Design review of a minibinder against PanD regulatory factor

The target was PanD regulatory factor from Enterobacterales, possibly a single domain of it: MKLTIENLPQLSAQDKIDLGKIWQDSEYQMALTAPITTEHALFVARFNGRLLAACRIKYQAKTALISDFMVREVTRRRSVGHYLLTQCLEKNPTITHWQALLKTGQINDPVAQAFLAHHHFATSLQADTYDYFCNDKA

The starting binder had 67 residues: QTLEEGFEEYLKENPDLAEKYADEMDPIFELVKEIALDRGGTVEALKRVMDQYLAQFGPNMNAPDDF

Predicted complex (target, then binder):
Amino acid sequence: MKLTIENLPQLSAQDKIDLGKIWQDSEYQMALTAPITTEHALFVARFNGRLLAACRIKYQAKTALISDFMVREVTRRRSVGHYLLTQCLEKNPTITHWQALLKTGQINDPVAQAFLAHHHFATSLQADTYDYFCNDKA
Amino acid sequence: QTLEEGFEEYLKENPDLAEKYADEMDPIFELVKEIALDRGGTVEALKRVMDQYLAQFGPNMNAPDDF
């Protein structure tokens, strides 16, 4: 039906299959198997019942760490990733420090760099991490 | 009629879209086929899902790249 961004409390059998198509590389195995908890959330983009993008978010106080951010290949360049990230920020209005953790292969990828820069994330002292500081909007 | 034939028919009926999707045809068909199979696996379902795909993503064809 319409593209929706969801904070999933649990995974259906179909959701697990769809996540496997998003997180195909072995480096995403921990993201796929890690429990969903209040402090370690799973945010997804859903279209016609199917998951097209996902990321994990770890919360600590006013900081949130986004990891394992990935858009399924079939919908790249369709703004799904932009909508996912924007909605993660919007749905977590009390967070004042956002971090994004990139995989090793993405650190020097100009697409990943431009995407994060577009959303006001800047390089941090850690090579694989970007930071975005914002105001509490709650 | 196969879902592959139905997709090709859809693209013939929409030649501007066939040009736009030239580099992405296989991934788009993979997704649309999966959804169509959930809905009975008919060519009619495939075409409806393709219409839904374009309605959702067509206006954003010029959006910046994401990953």
């Amino acid at each position: 039906m319409k593209l929706t961004i969801e904070n999933l409390p649990q995974l259906s059998a179909q959701d697990k299959i769809d996540l496997g198509k998003i997180w195909q590389d072995s480096e995403y195995q921990m993201a796929l198997t890690a429990p969903i908890t209040t402090e370690h959330a799973l945010f997804v983009a859903r279209f016609n019942g199917r998951l097209l993008a996902a990321c994990r978010i770890k919360y600590q106080a006013k900081t949130a760490l986004i990891s394992d951010f990935m858009v399924r290949e079939v919908t790249r360049r369709r703004s799904v990733g932009h909508y996912l990230l924007t909605q993660c920020l919007e749905k977590n209005p009390t967070i004042t420090h956002w971090q994004a953790l990139l995989k090793t292969g993405q650190i020097n990828d100009p697409v990943a760099q431009a995407f994060l820069a577009h959303h006001h994330f800047a390089t941090s002292l850690q090579a694989d991490t970007y930071d975005y500081f914002c105001n509490d909007k709650a | 009629q196969t879902l592959e034939e139905g997709f090709e028919e859809y693209l013939k009926e929409n030649p501007d879209l066939a040009e736009k999707y030239a580099d992405e045809m296989d991934p788009i068909f993979e997704l649309v086929k999966e959804i169509a199979l959930d809905r009975g696996g008919t060519v009619e379902a495939l075409k409806r899902v393709m219409d839904q795909y374009l309605a959702q993503f067509g206006p954003n064809m010029n959006a910046p790249d994401d990953f």

The site combined a hydrophobic patch around target L3, F47 and L52, basic residues including K21, R50 and R72, and a loop carrying R77, R78 and S79 into the start of a helix. The binder met it with its second and third helices and a C-terminal tail that reached toward target F115. All structures and outcomes here are computed predictions, and none was verified by measurement. Each design was compared with its parent sequence, the best one up to that point.

The first design carried D66G and ranked about level with the starting sequence. In the binder's tail, D66 had hydrogen-bonded to the backbone of target V80 and G81 and rested against G81 and F115. Glycine only grazed the nearby hydrophobic residues. Binder D65 traded its salt bridge with target R77 for hydrogen bonds to the backbone of S79 and V80, so the neighbouring aspartate may have compensated. The edit was not kept.

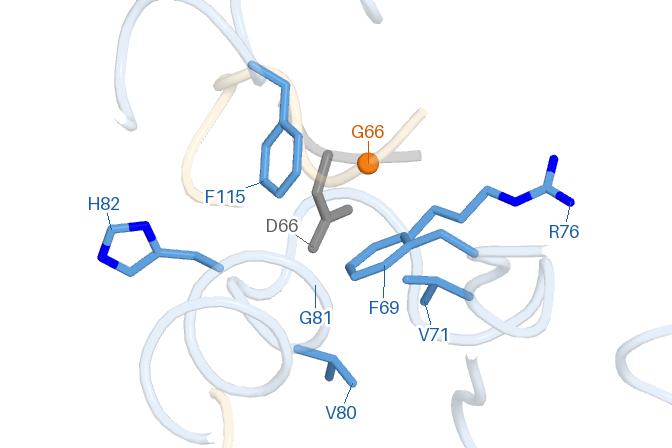
D66G is shown with the old residue in gray, the new in orange, and target residues including V80, G81 and F115 in blue. Here and below, any dashes link polar atoms that lie close in one sampled model; the text follows the consensus of the predictions, so the two can differ.

D66I also left predicted binding about the same. Isoleucine gave up the aspartate's hydrogen bonds and lay against target A114. At this stage the tail apparently did not depend on an aspartate at 66, and the starting sequence remained the parent.

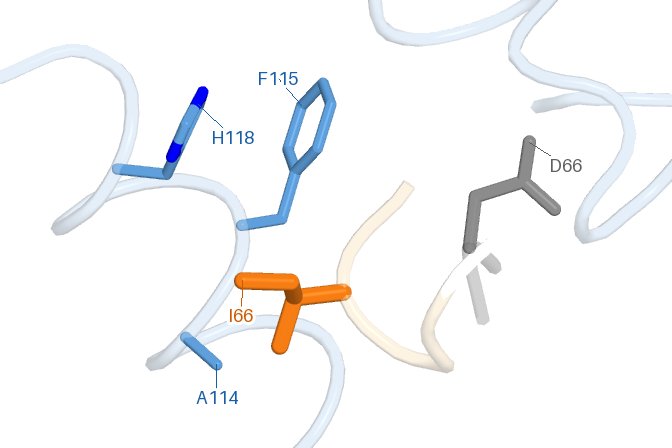
D66I is shown near target A114, F115 and H118, with the old binder overlaid on the new pose.

With D65Y, the design ranked higher. The aspartate had paired with target R77 and touched V111, whereas tyrosine lay against A114 and H118 and hydrogen-bonded through its backbone to H82. Binder N62 and A63 gained backbone-to-backbone hydrogen bonds with target R77, while binder D66 lost its bonds to target V80 and G81. The benefit may have come from the ring's packing, the rearranged tail or both. Y65 was carried forward.

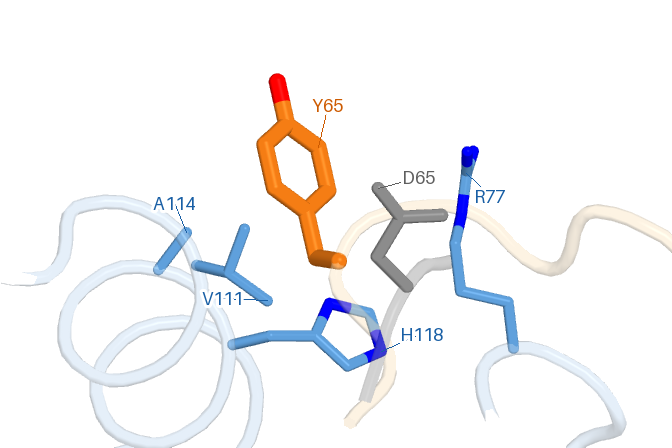
D65Y is shown with target R77, V111, A114 and H118.

I35F and N62V were made together, and predicted binding was weaker. On the second helix, phenylalanine kept the isoleucine's contacts with target F47 and N48 and added R50, but neighbouring binder E34 lost its backbone hydrogen bond to that arginine. In the tail, valine only brushed target R77 and S79, and the backbone bond from position 62 disappeared. Either disturbance could have been responsible, and neither edit was kept.

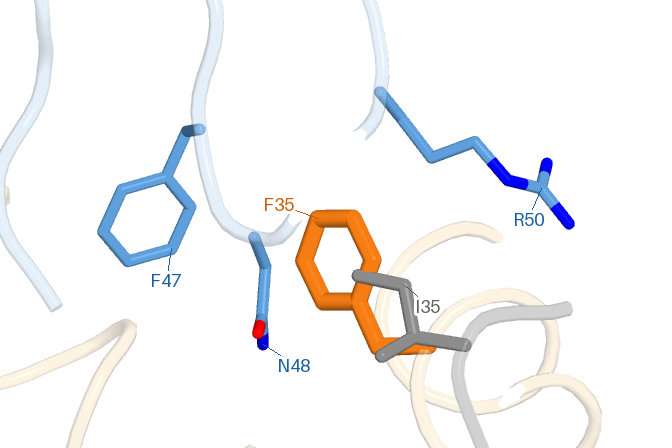
I35F is shown beside target F47, N48 and R50.

A63R made little difference to the ranking. Alanine had bonded backbone to backbone with target R77. Arginine still bonded to R77 through its own backbone and added a hydrogen bond to target S79. Other tail contacts were reshuffled, including the loss of the bond from binder N62 to target R77, so gains and losses may have cancelled. The parent sequence stood.

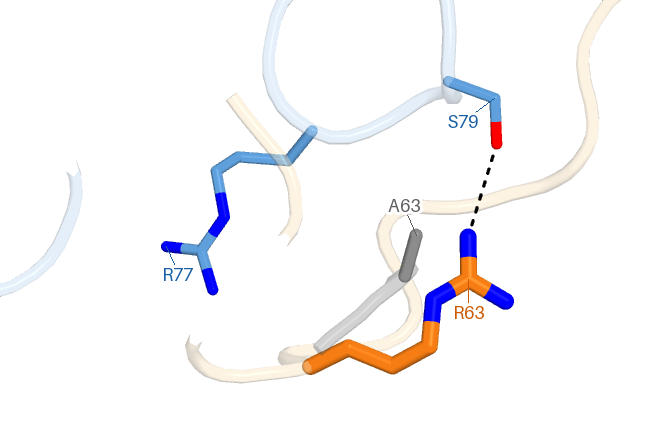
A63R is shown with target R77 and S79, the old binder superimposed on the new pose.

The design combining L11K and F67L was expected to be a stronger binder. Position 11, on the first helix, had no lasting target contact before or after. At the tail's tip, leucine retained the phenylalanine's contacts with target F69, A112 and F115 and its backbone bond to R77, while exchanging M70 for V111. Binder A63 gained another hydrogen bond to target R77, and binder E24 lost its salt bridge with target R78. Leucine may have fitted this hydrophobic spot better, but its effect was not separated from that of L11K. Both edits entered the parent sequence.

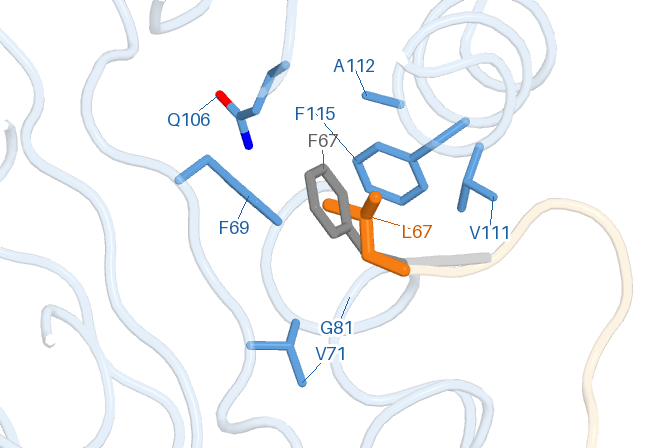
F67L is shown among target residues including F69, V111, A112 and F115.

A63L weakened the modelled interaction and was dropped. Alanine had sat against target S79 and bonded through its backbone to R77. Leucine kept a hydrogen bond to R77 but lost the backbone-to-backbone pairing and the S79 contact. Since arginine had been tolerated in an earlier parent, size alone seemed an unlikely cause. A branched, nonpolar side chain may have suited this polar loop poorly.

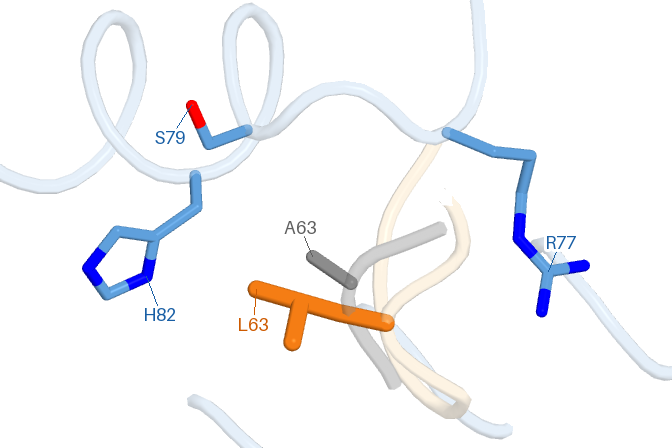
A63L is shown next to target R77, S79 and H82.

The pair M61W and D66L ranked lower. Tryptophan lay against target R78, as methionine had. In this parent, binder D66 hydrogen-bonded to the backbone of target R78, S79, G81 and H82, at the start of a helix, where exposed amide groups generally suit a carboxylate. Leucine could not make those bonds and only skimmed target R77, and binder A63 and P64 lost backbone bonds too. This was a plausible cause, though the tryptophan may have contributed. Both edits were discarded.

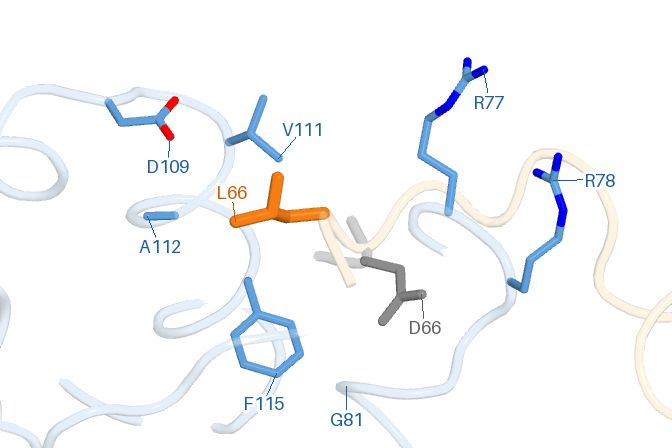
D66L is shown with target residues including R77, R78, G81 and F115.

For A22P, predicted binding was weaker. Neither residue at this second-helix position made steady contact with the target, and the small shifts elsewhere did not explain the result. Proline lacks the amide hydrogen used in helical hydrogen bonding and may have disturbed the helix. Alanine stayed.

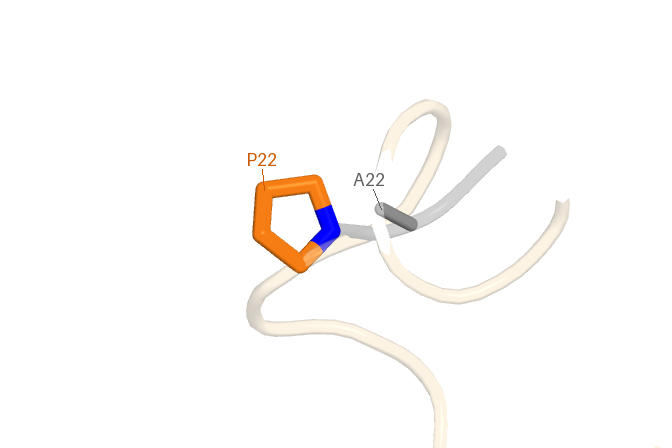
A22P is shown with no target residue close enough to draw.

E19K, on the same helix, ranked below the parent sequence and was not adopted. Both side chains lay away from the interface. In the distant tail, binder P64 and D66 lost contacts with target H82, with no evident link to the edit. Reversing a negative charge might have been unfavourable against an arginine-rich site, but no direct contact showed this.

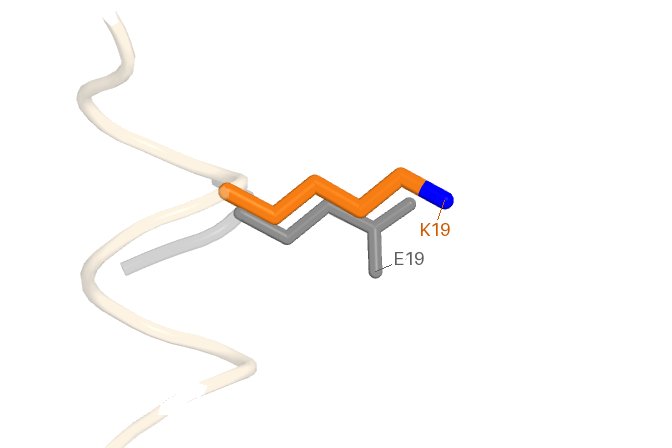
E19K is shown without target residues, as none lies near enough.

Y65M was comparable to the parent by the score. Tyrosine in this parent rested on target H118. Methionine kept that contact, reached A114 and made a backbone hydrogen bond to H82. An aromatic ring therefore seemed unnecessary when another large, mostly nonpolar side chain covered the surface. The parent kept Y65.

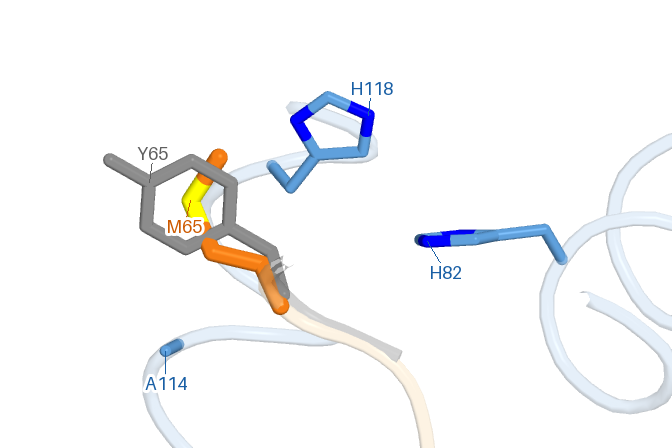
Y65M is shown against target H82, A114 and H118.

Y65D restored the starting residue, and the modelled interaction got weaker. Aspartate touched target A114 and H118 but did not recover its original salt bridge with R77. Binder A63 lost a hydrogen bond to target R77, and binder L67 lost contact with target A112. In agreement with the earlier D65Y result, a short, charged side chain appeared to seat the tail less well. Tyrosine was retained.

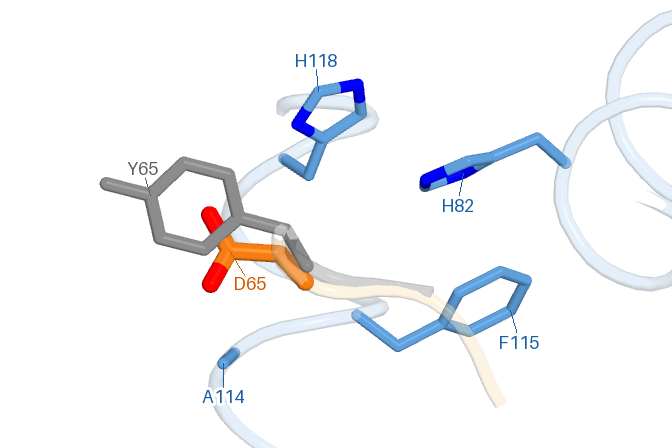
Y65D is shown with target H82, A114, F115 and H118.

With Q52L and D66S, predicted binding was far weaker. On the third helix, binder Q52 had hydrogen-bonded to target N48, and leucine made only glancing contact there. Serine at 66 still touched target R77, but of the aspartate's backbone partners it held only S79. Each edit removed polar contacts, so the loss could not be assigned to one, particularly as position 66 had tolerated substitution in the starting sequence. Neither was carried forward.

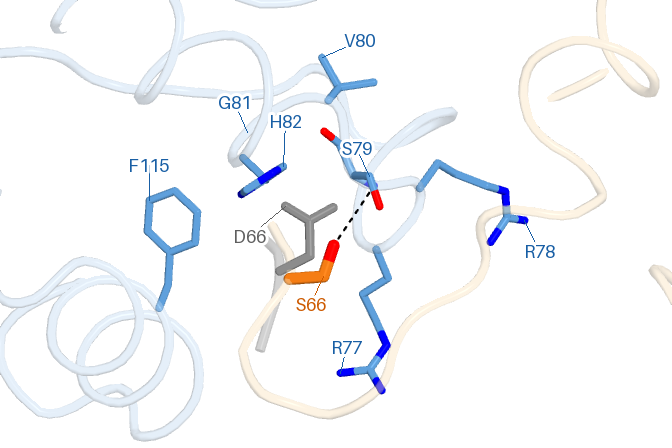
D66S is shown beside target R77 through H82 and F115.

Y53L ranked far lower. This third-helix tyrosine had lain against target F47 while hydrogen-bonding to T75 and R78. Leucine preserved the F47 contact but had neither the reach nor the hydroxyl for those bonds. As the only edit in the design, it suggested that linking the hydrophobic patch to the target's loop mattered greatly. The parent was unchanged.

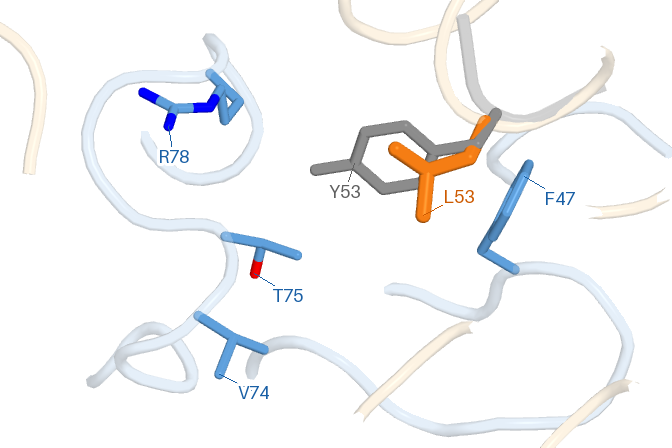
Y53L is shown with target F47, V74, T75 and R78.

The E30D design was inferior by the score. Glutamate on the second helix had rested against target V74. Aspartate, one methylene shorter, made no steady contact, and binder P27 also lost touch with that valine. Because the charge was the same, side-chain length was the likely issue. E30 stayed.

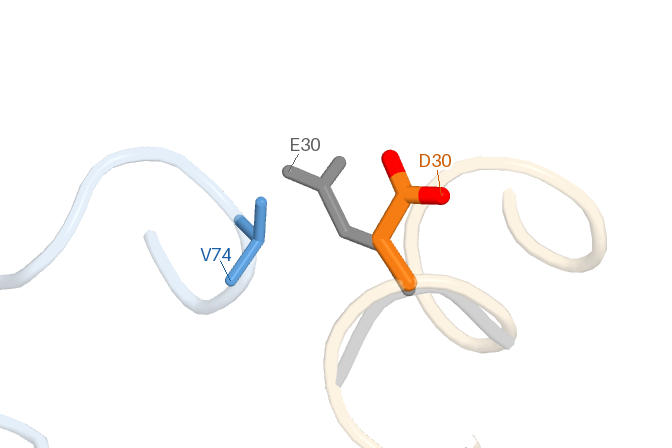
E30D is shown near target V74.

N60G with Y65H was expected to be a weaker binder. Glycine replaced the asparagine's packing against target S79 with a backbone hydrogen bond, and histidine touched target A114 as well as H118. Between the edits, binder A63 lost its hydrogen bonds to target R77. A more flexible backbone at 60 or a more polar ring at 65 could have loosened the tail. The pair was set aside.

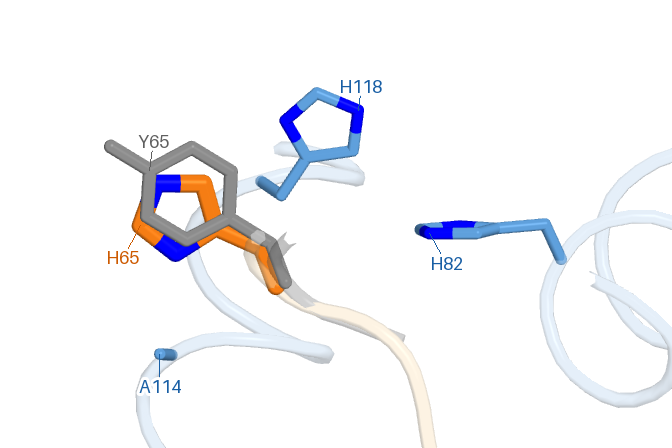
Y65H is shown alongside target H82, A114 and H118.

P64K strengthened the modelled interaction. Lysine made the same backbone hydrogen bond to target H82 as proline, with no steady side-chain contact of its own, while binder N60 gained a hydrogen bond to target S79. Removing the proline's constraint may have let the tail settle better, although the contacts offered only a partial explanation. K64 joined the parent sequence.

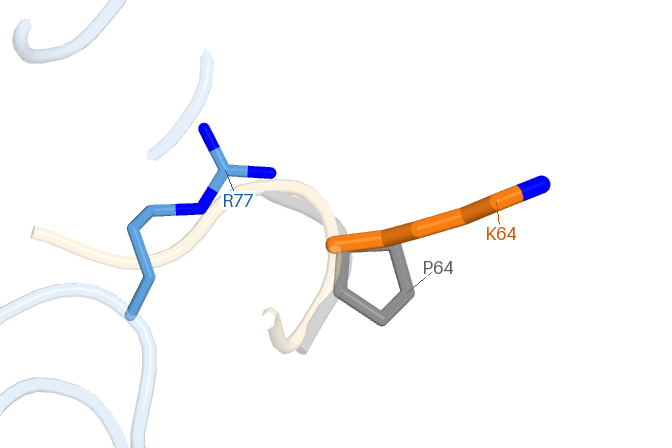
P64K is shown with target R77.

Q56I and M61I together were far inferior by the score. On the third helix, glutamine had hydrogen-bonded to the backbone of target L3 and lain against L3 and F47. Isoleucine touched K2 and F47 but lost both interactions with L3. At binder position 61, isoleucine contacted target R78 as methionine had. The visible loss pointed toward position 56, but the edits were not tested separately, and neither was kept.

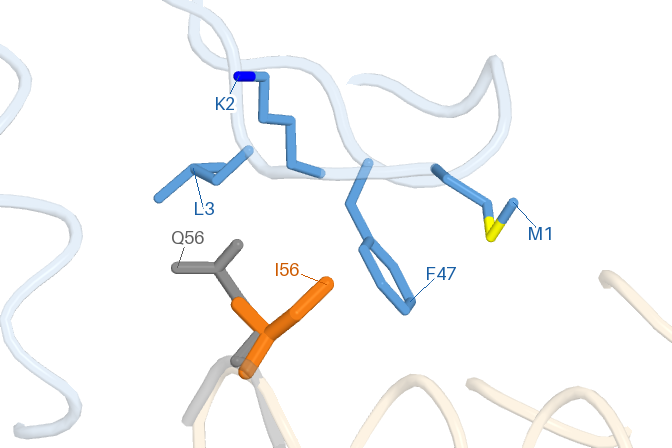
Q56I is shown with target M1, K2, L3 and F47.

The best design carried L11K, P64K, D65Y and F67L, ranked far higher than the start, and had a confidently predicted interface: QTLEEGFEEYKKENPDLAEKYADEMDPIFELVKEIALDRGGTVEALKRVMDQYLAQFGPNMNAKYDL

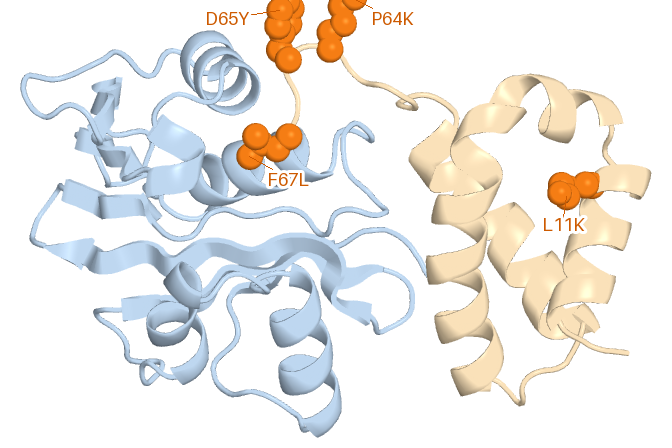
The final complex is shown with the target in pale blue, the binder in pale orange and the side chains that differ from the start as orange spheres.

The predictions favoured keeping the contact faces of the binder's helices. On the second helix, acidic E34 and D38 paired with the target's basic residues around R50, while L31 and I35 covered hydrophobic surface, as did F57 on the third. The case for these rested mainly on their contacts. Single edits gave firmer support to tyrosine at 53, which both packed and hydrogen-bonded, and to the reach of glutamate at 30. The hydrogen-bonding glutamines at 52 and 56 also looked worth preserving, on evidence from paired edits.

In the binder's tail, the predictions favoured a backbone able to pair with target R77, with alanine at 63, lysine over proline at 64, and tyrosine or methionine at 65. The best arrangement placed an aspartate at 66 against the backbone around target G81, and a leucine at 67 among target F69, V111, A112 and F115, though neither preference was isolated. The predictions argued against leucine at binder positions 53 and 63, aspartate at 30 and 65 and, even away from the interface, proline at 22 and lysine at 19.